Designing a minibinder for cyanobacterial thioredoxin

Target, thioredoxin from Cyanophyceae: MSTDTDIVTYVEESEFDVVLNGSEEKVVVVDFTATWCGPCRLVSPLMDQLAEEYKGRAKVVKVDVDSNKPIFKKYGLRSIPAVLIFKDGILAETIVGVSPYEDFSNAVQKLL

Starting binder: SLKAAILLILQKINNIIVYYYFYILDPDDEEEEEEEEAANLSPEERAAKKRAALRMARFISRLYLAVANQ

All structures and binding effects described here come from computation, not measurement.

Round 1. Binder Y64, in helix 3, rests against target P39 and L42. What does Y64→L do? Result: A predicted loss, so Y64 stays. The binder can no longer be placed reliably on the target. Leucine may lack the reach of a ring across this nonpolar patch, but no contacts are available to check this.

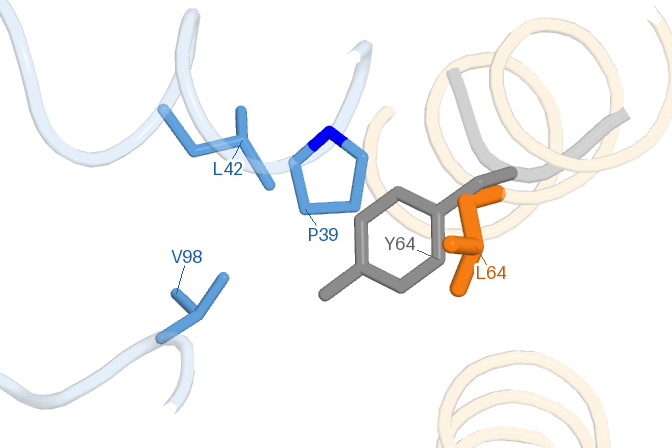
Y64→L near target P39, L42 and V98, with the old side chain gray, the new one orange and the target's residues blue. Only one of the repeated predictions is pictured each time, with dashes for its possible hydrogen bonds; only those that persist from model to model count as bonds in the text.

Round 2. Besides Y64, the binder uses Y23 to touch target K73 and hydrogen-bond to the L77 backbone, and loop residue D26 to form a salt bridge with target K69 and a backbone hydrogen bond to K73. How does Y23→D + D26→W + Y64→F fare? Result: The calculation disfavors it, and the starting design stands. The modelled arrangement is too uncertain to single out any one change.

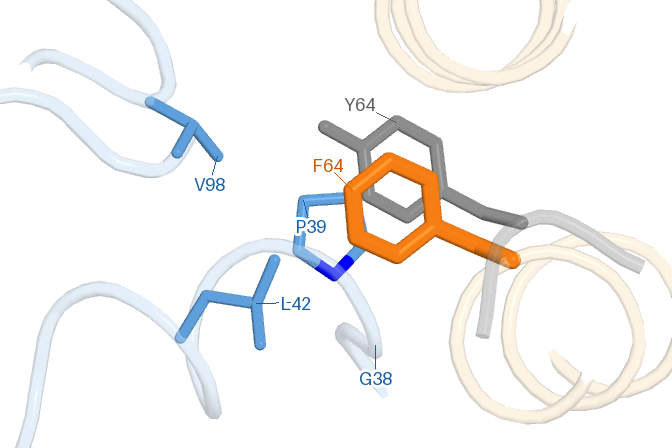
Y64→F beside target G38, P39, L42 and V98.

Round 3. In helix 1, binder N14 hydrogen-bonds to the backbone of target I80. What follows from N14→H? Result: A predicted gain, and H14 is carried forward. Histidine gives up that bond and settles against target C37 and P39, while binder L65 loses touch with target R41. A flat ring probably covers this largely nonpolar spot better than a small amide.

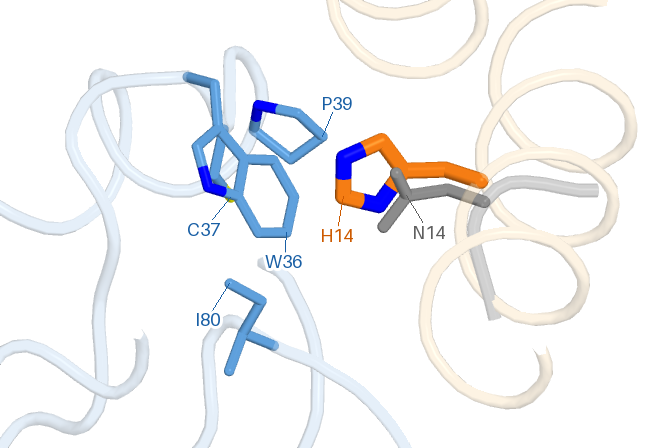
N14→H among target W36, C37, P39 and I80.

Round 4. Binder Y23, in helix 1, lies along target K73 and bonds to the L77 backbone. What is the effect of Y23→S? Result: It is predicted to destabilize the complex and is dropped. Serine makes no lasting contact, although binder V18 now meets target I80. Serine keeps a hydroxyl, but apparently needs tyrosine's length to deliver it.

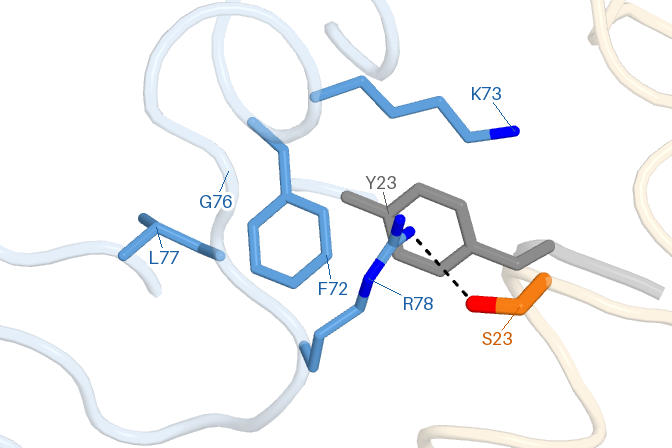
Y23→S near target F72, K73, L77 and R78.

Round 5. Binder loop residue D28 forms a salt bridge with target K73, while in helix 3, A57 touches target W36 and L65 touches G38 and L42. What comes of D28→L + A57→I + L65→I? Result: The set is disfavored by the calculation and is not kept. L28 lies against target K69, P70 and K73, and binder E32 takes over the salt bridge. I57 still meets W36, but I65 loses L42, and binder H14 loses target C37. Poorer packing may contribute, though the changes cannot be separated.

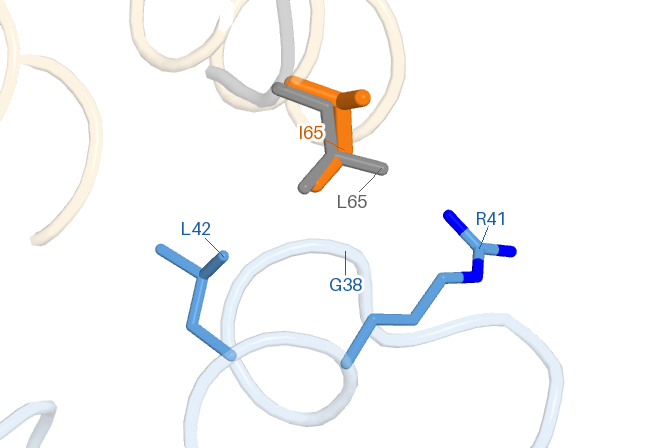
L65→I beside target G38, R41 and L42.

Round 6. Binder H14 touches target C37 and P39, N15 touches target S79, and R58 in helix 3 lies against target W36. Where does H14→L + N15→Y + R58→H lead? Result: To a large predicted loss, and all are discarded. No dependable model of the complex emerges, so the cause remains open.

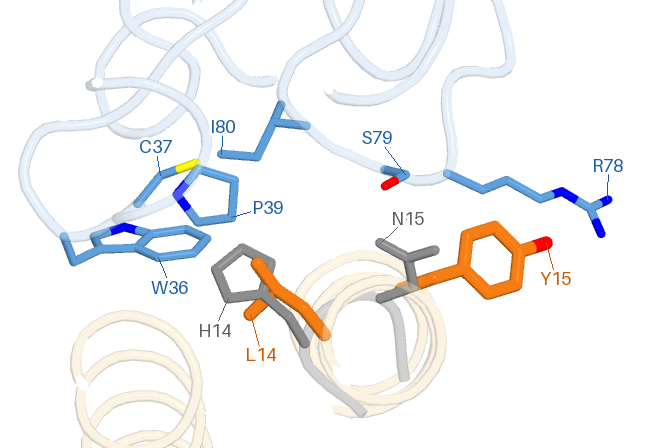
H14→L and N15→Y near target C37, P39, S79 and I80.

Round 7. Binder V18, in helix 1, sits against target W36. How does the complex respond to V18→A? Result: The calculation disfavors alanine, so valine remains. A18 only grazes W36, although binder H14 now reaches that ring. Removing valine's methyl groups likely leaves the tryptophan less well covered.

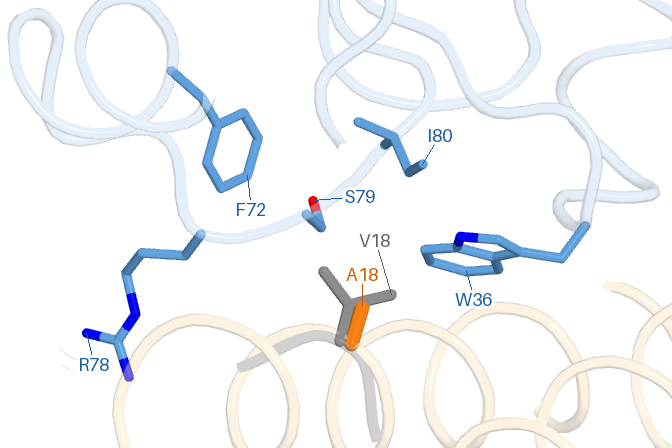
V18→A near target W36, F72 and I80.

Round 8. Binder D28 touches target K73 and pairs with its charge. What happens with D28→E? Result: The prediction is essentially unchanged, and D28 is retained. The longer glutamate still touches K73 but forms no salt bridge, suggesting that this particular charge pair adds little.

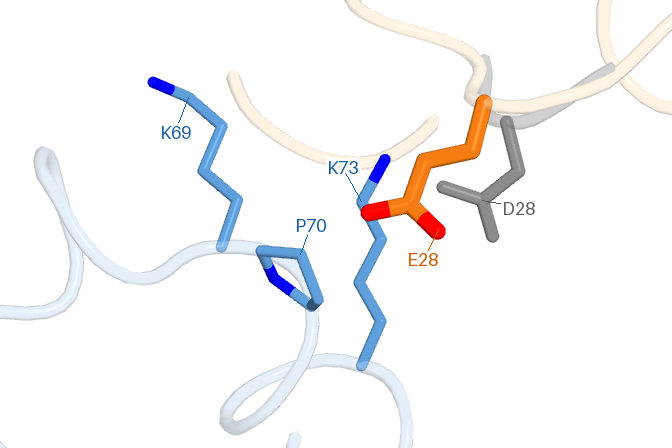
D28→E near target K69, P70 and K73.

Round 9. Binder Y23 engages target K73 and L77, D28 pairs with K73, and Y64 covers target P39 and L42. What does Y23→S + D28→E + Y64→W bring? Result: A large predicted loss, with no trustworthy placement of the binder, and the set is dropped. Alone, S23 is disfavored and E28 is neutral. The deeper loss could come from W64 or from the combination.

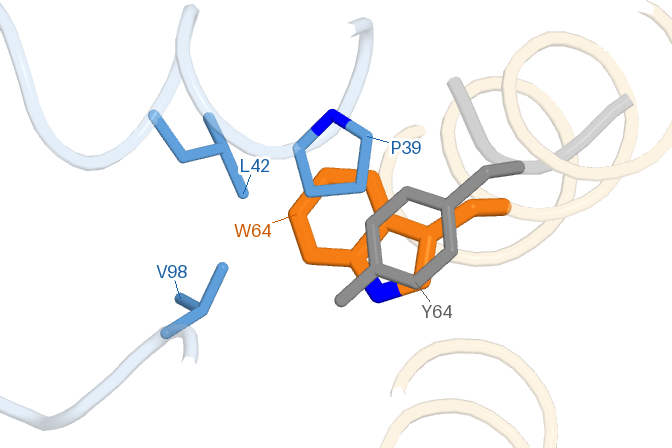
Y64→W beside target P39, L42 and V98.

Round 10. In helix 1, binder Y21 hydrogen-bonds to target D66 and leans on K69. What does removing its hydroxyl, Y21→F, do? Result: It is predicted to destabilize the complex, and tyrosine stays. F21 scarcely reaches D66 and no longer rests on K69. The hydroxyl probably anchors the ring through its bond to the carboxylate.

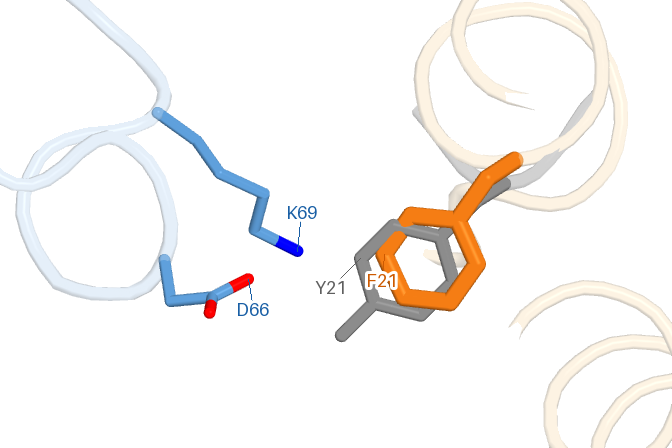
Y21→F beside target D66 and K69.

Round 11. Binder N15, in helix 1, touches target S79. How does N15→D compare? Result: Aspartate is favored by the calculation and joins the best design so far. It keeps the contact and adds a hydrogen bond to S79, while binder V18 gains contact with target F72. A carboxylate is a good hydrogen-bond acceptor, and here it likely helps without adding bulk.

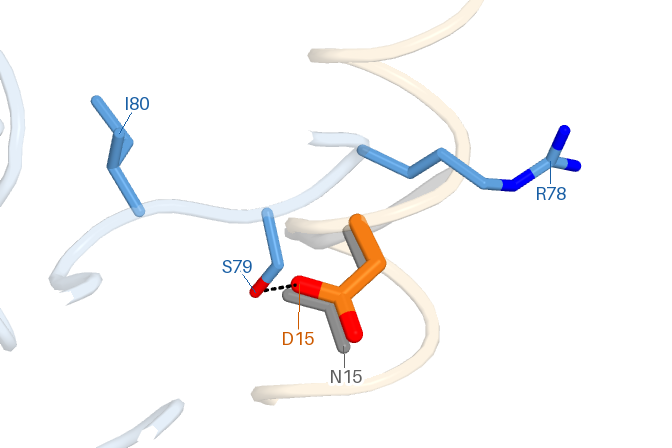
N15→D near target R78, S79 and I80.

Round 12. Binder D26 touches target K69, forms a salt bridge with it, and makes a backbone hydrogen bond to K73. What follows when D26→N removes the charge? Result: A predicted gain, and N26 is kept. The salt bridge goes, but the other interactions survive. Binder Y21 and F22 gain packing against target D66, and binder D28 pairs with target K73. Better seating of the neighbors may outweigh the lost charge pair.

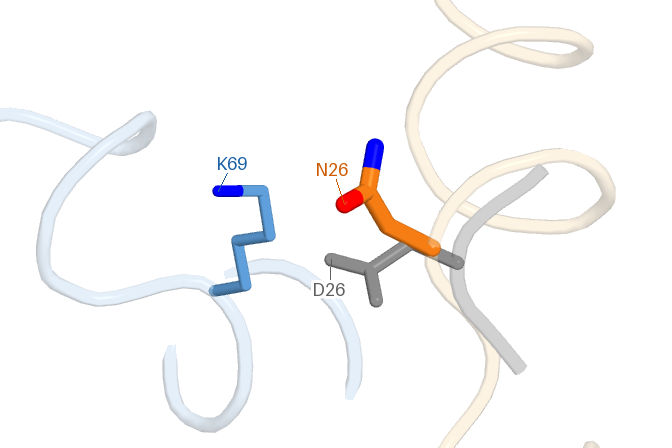
D26→N beside target K69.

Round 13. Binder F22, in helix 1, touches target W36, V65, D66, K69 and F72, with a backbone hydrogen bond to K73. Y64 now covers target P39, L42 and V98, and L65 meets G38 and L42. How does F22→V + Y64→W + L65→F turn out? Result: The calculation strongly disfavors it, so none is adopted. V22 holds K69, F72 and K73 but loses W36, V65 and D66. W64 keeps the same partners, and F65 adds target R41. Either the smaller valine or the bulkier rings could be responsible.

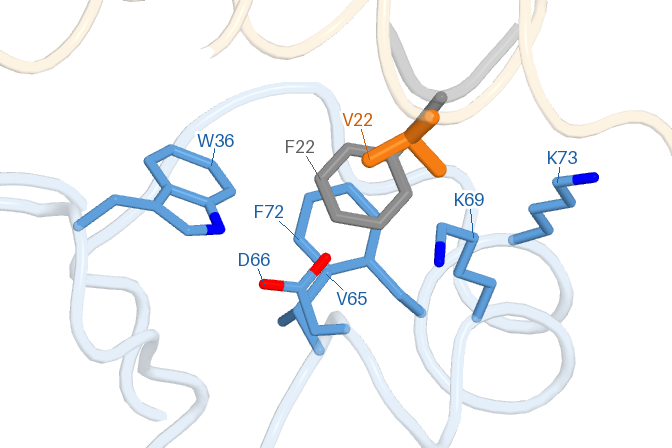
F22→V among target W36, V65, D66, K69, F72 and K73.

Round 14. Binder D15 touches and hydrogen-bonds to target S79. What is the effect of D15→Q? Result: A large predicted loss leaves D15 in place. Glutamine touches S79 without bonding to it. Binder V18 gains target S79 and I80, but binder Q11 loses its hydrogen bond to the I80 backbone and D28 its salt bridge to K73. The longer side chain may push helix 1 out of position.

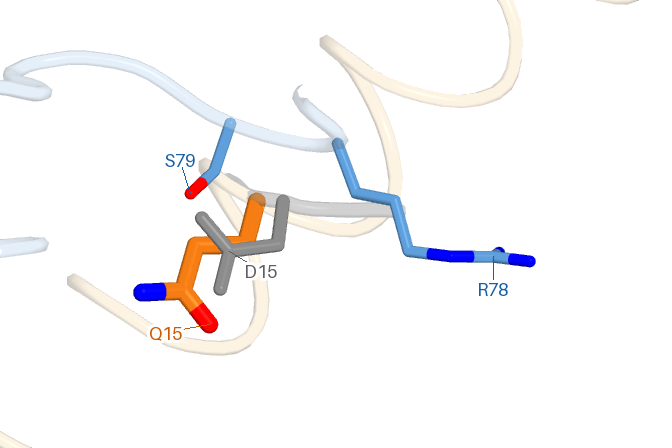
D15→Q beside target R78 and S79.

Round 15. Along helix 1, binder Q11 bonds to the target I80 backbone, V18 touches target W36 and F72, and Y23 engages K73 and L77. What comes of Q11→L + V18→Q + Y23→V? Result: The set is predicted to destabilize the complex greatly and is discarded. L11 meets target P39, Q18 lies against W36, S79 and I80 and bonds to the I80 backbone, and V23 touches only R78. Binder D15 loses its bond to S79, and Y21 loses packing against D66 and K69. The new contacts seem not to repay this wider disturbance, though no single change can be blamed.

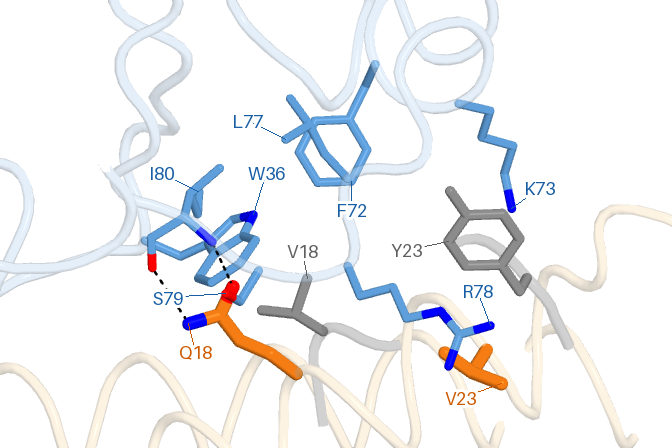
V18→Q and Y23→V near target W36, K73, R78, S79 and I80.

Round 16. Binder F22 sits among target W36, V65, D66, K69 and F72. What does adding a hydroxyl, F22→Y, do? Result: Tyrosine is strongly disfavored by the calculation and is not kept. It retains those contacts and hydrogen-bonds to D66, but binder Y21 loses its hold on D66, and Q11 its bond to target I80. The new hydroxyl probably competes with Y21 for the same carboxylate.

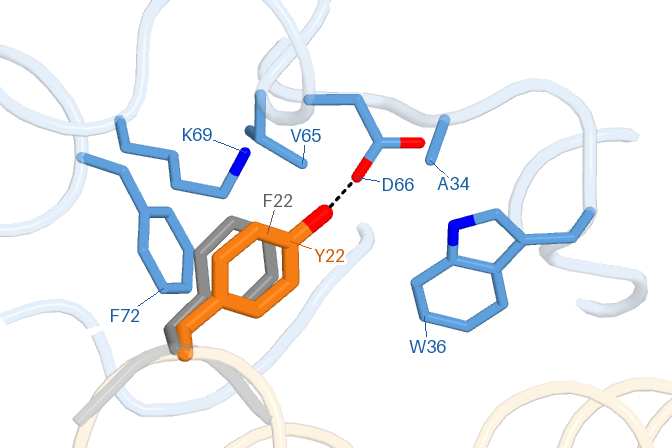
Y22 from F22→Y among target W36, V65, D66, K69 and F72.

Round 17. Binder F22 occupies that same site, while A52 and L63 in helix 3 make no lasting target contact. How does F22→I + A52→E + L63→I fare? Result: A predicted gain, and all are carried forward. I22 touches target K69, F72 and K73, giving up W36, V65, D66 and the backbone hydrogen bond. E52 and I63 stay clear of the target. The contacts do not explain the gain, and no change is isolated. Since V22 has similar partners, the loss in round 13 may lie partly in helix 3.

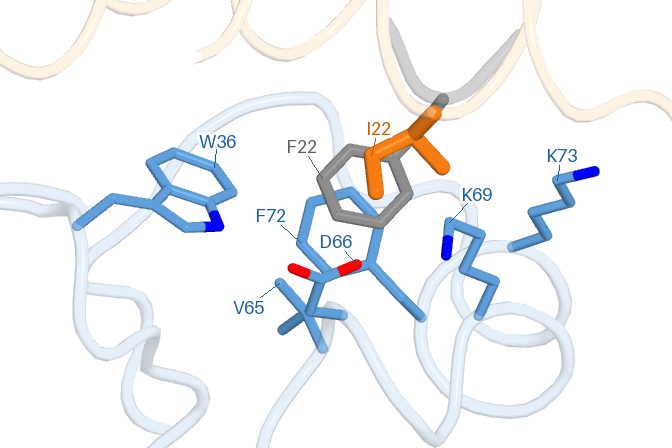
F22→I among target W36, V65, D66, K69, F72 and K73.

The best design overall carries N14→H + N15→D + F22→I + D26→N + A52→E + L63→I. The calculation favors it strongly over the start and models its interface with confidence.

Final binder: SLKAAILLILQKIHDIIVYYYIYILNPDDEEEEEEEEAANLSPEERAAKKREALRMARFISRIYLAVANQ

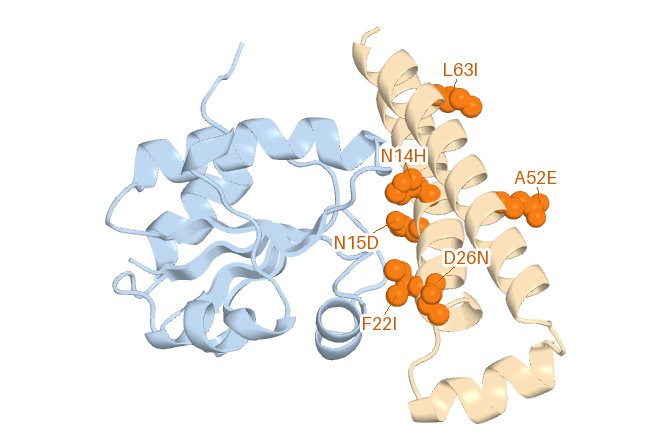
The final complex, with the target pale blue, the binder pale orange and the side chains that differ from the start as orange spheres.

For this target, the predictions favor a binder that surrounds W36 and bonds to the nearby loops. In helix 1, they favor histidine at 14 against target C37 and P39, a short acceptor at 15 for S79, and valine over alanine at 18 against W36. Tyrosines at 21 and 23 supply hydroxyls that reach target D66 and the L77 backbone. Position 22 suits a nonpolar side chain beside target F72, and loop position 26 favors asparagine over aspartate.

In helix 3, binder L54, A57 and R58 flank target W36, and S61 bonds to the W36 and G38 backbone, though none is tested alone. Y64 and L65 cover the patch around target P39 and L42, and no design that replaces either is favored.

The predictions argue against glutamine at 15, shrinking 18 or 23, removing the hydroxyl at 21 and adding one at 22. They also suggest that a salt bridge to target K69 or K73 matters less than keeping the neighboring contacts well seated.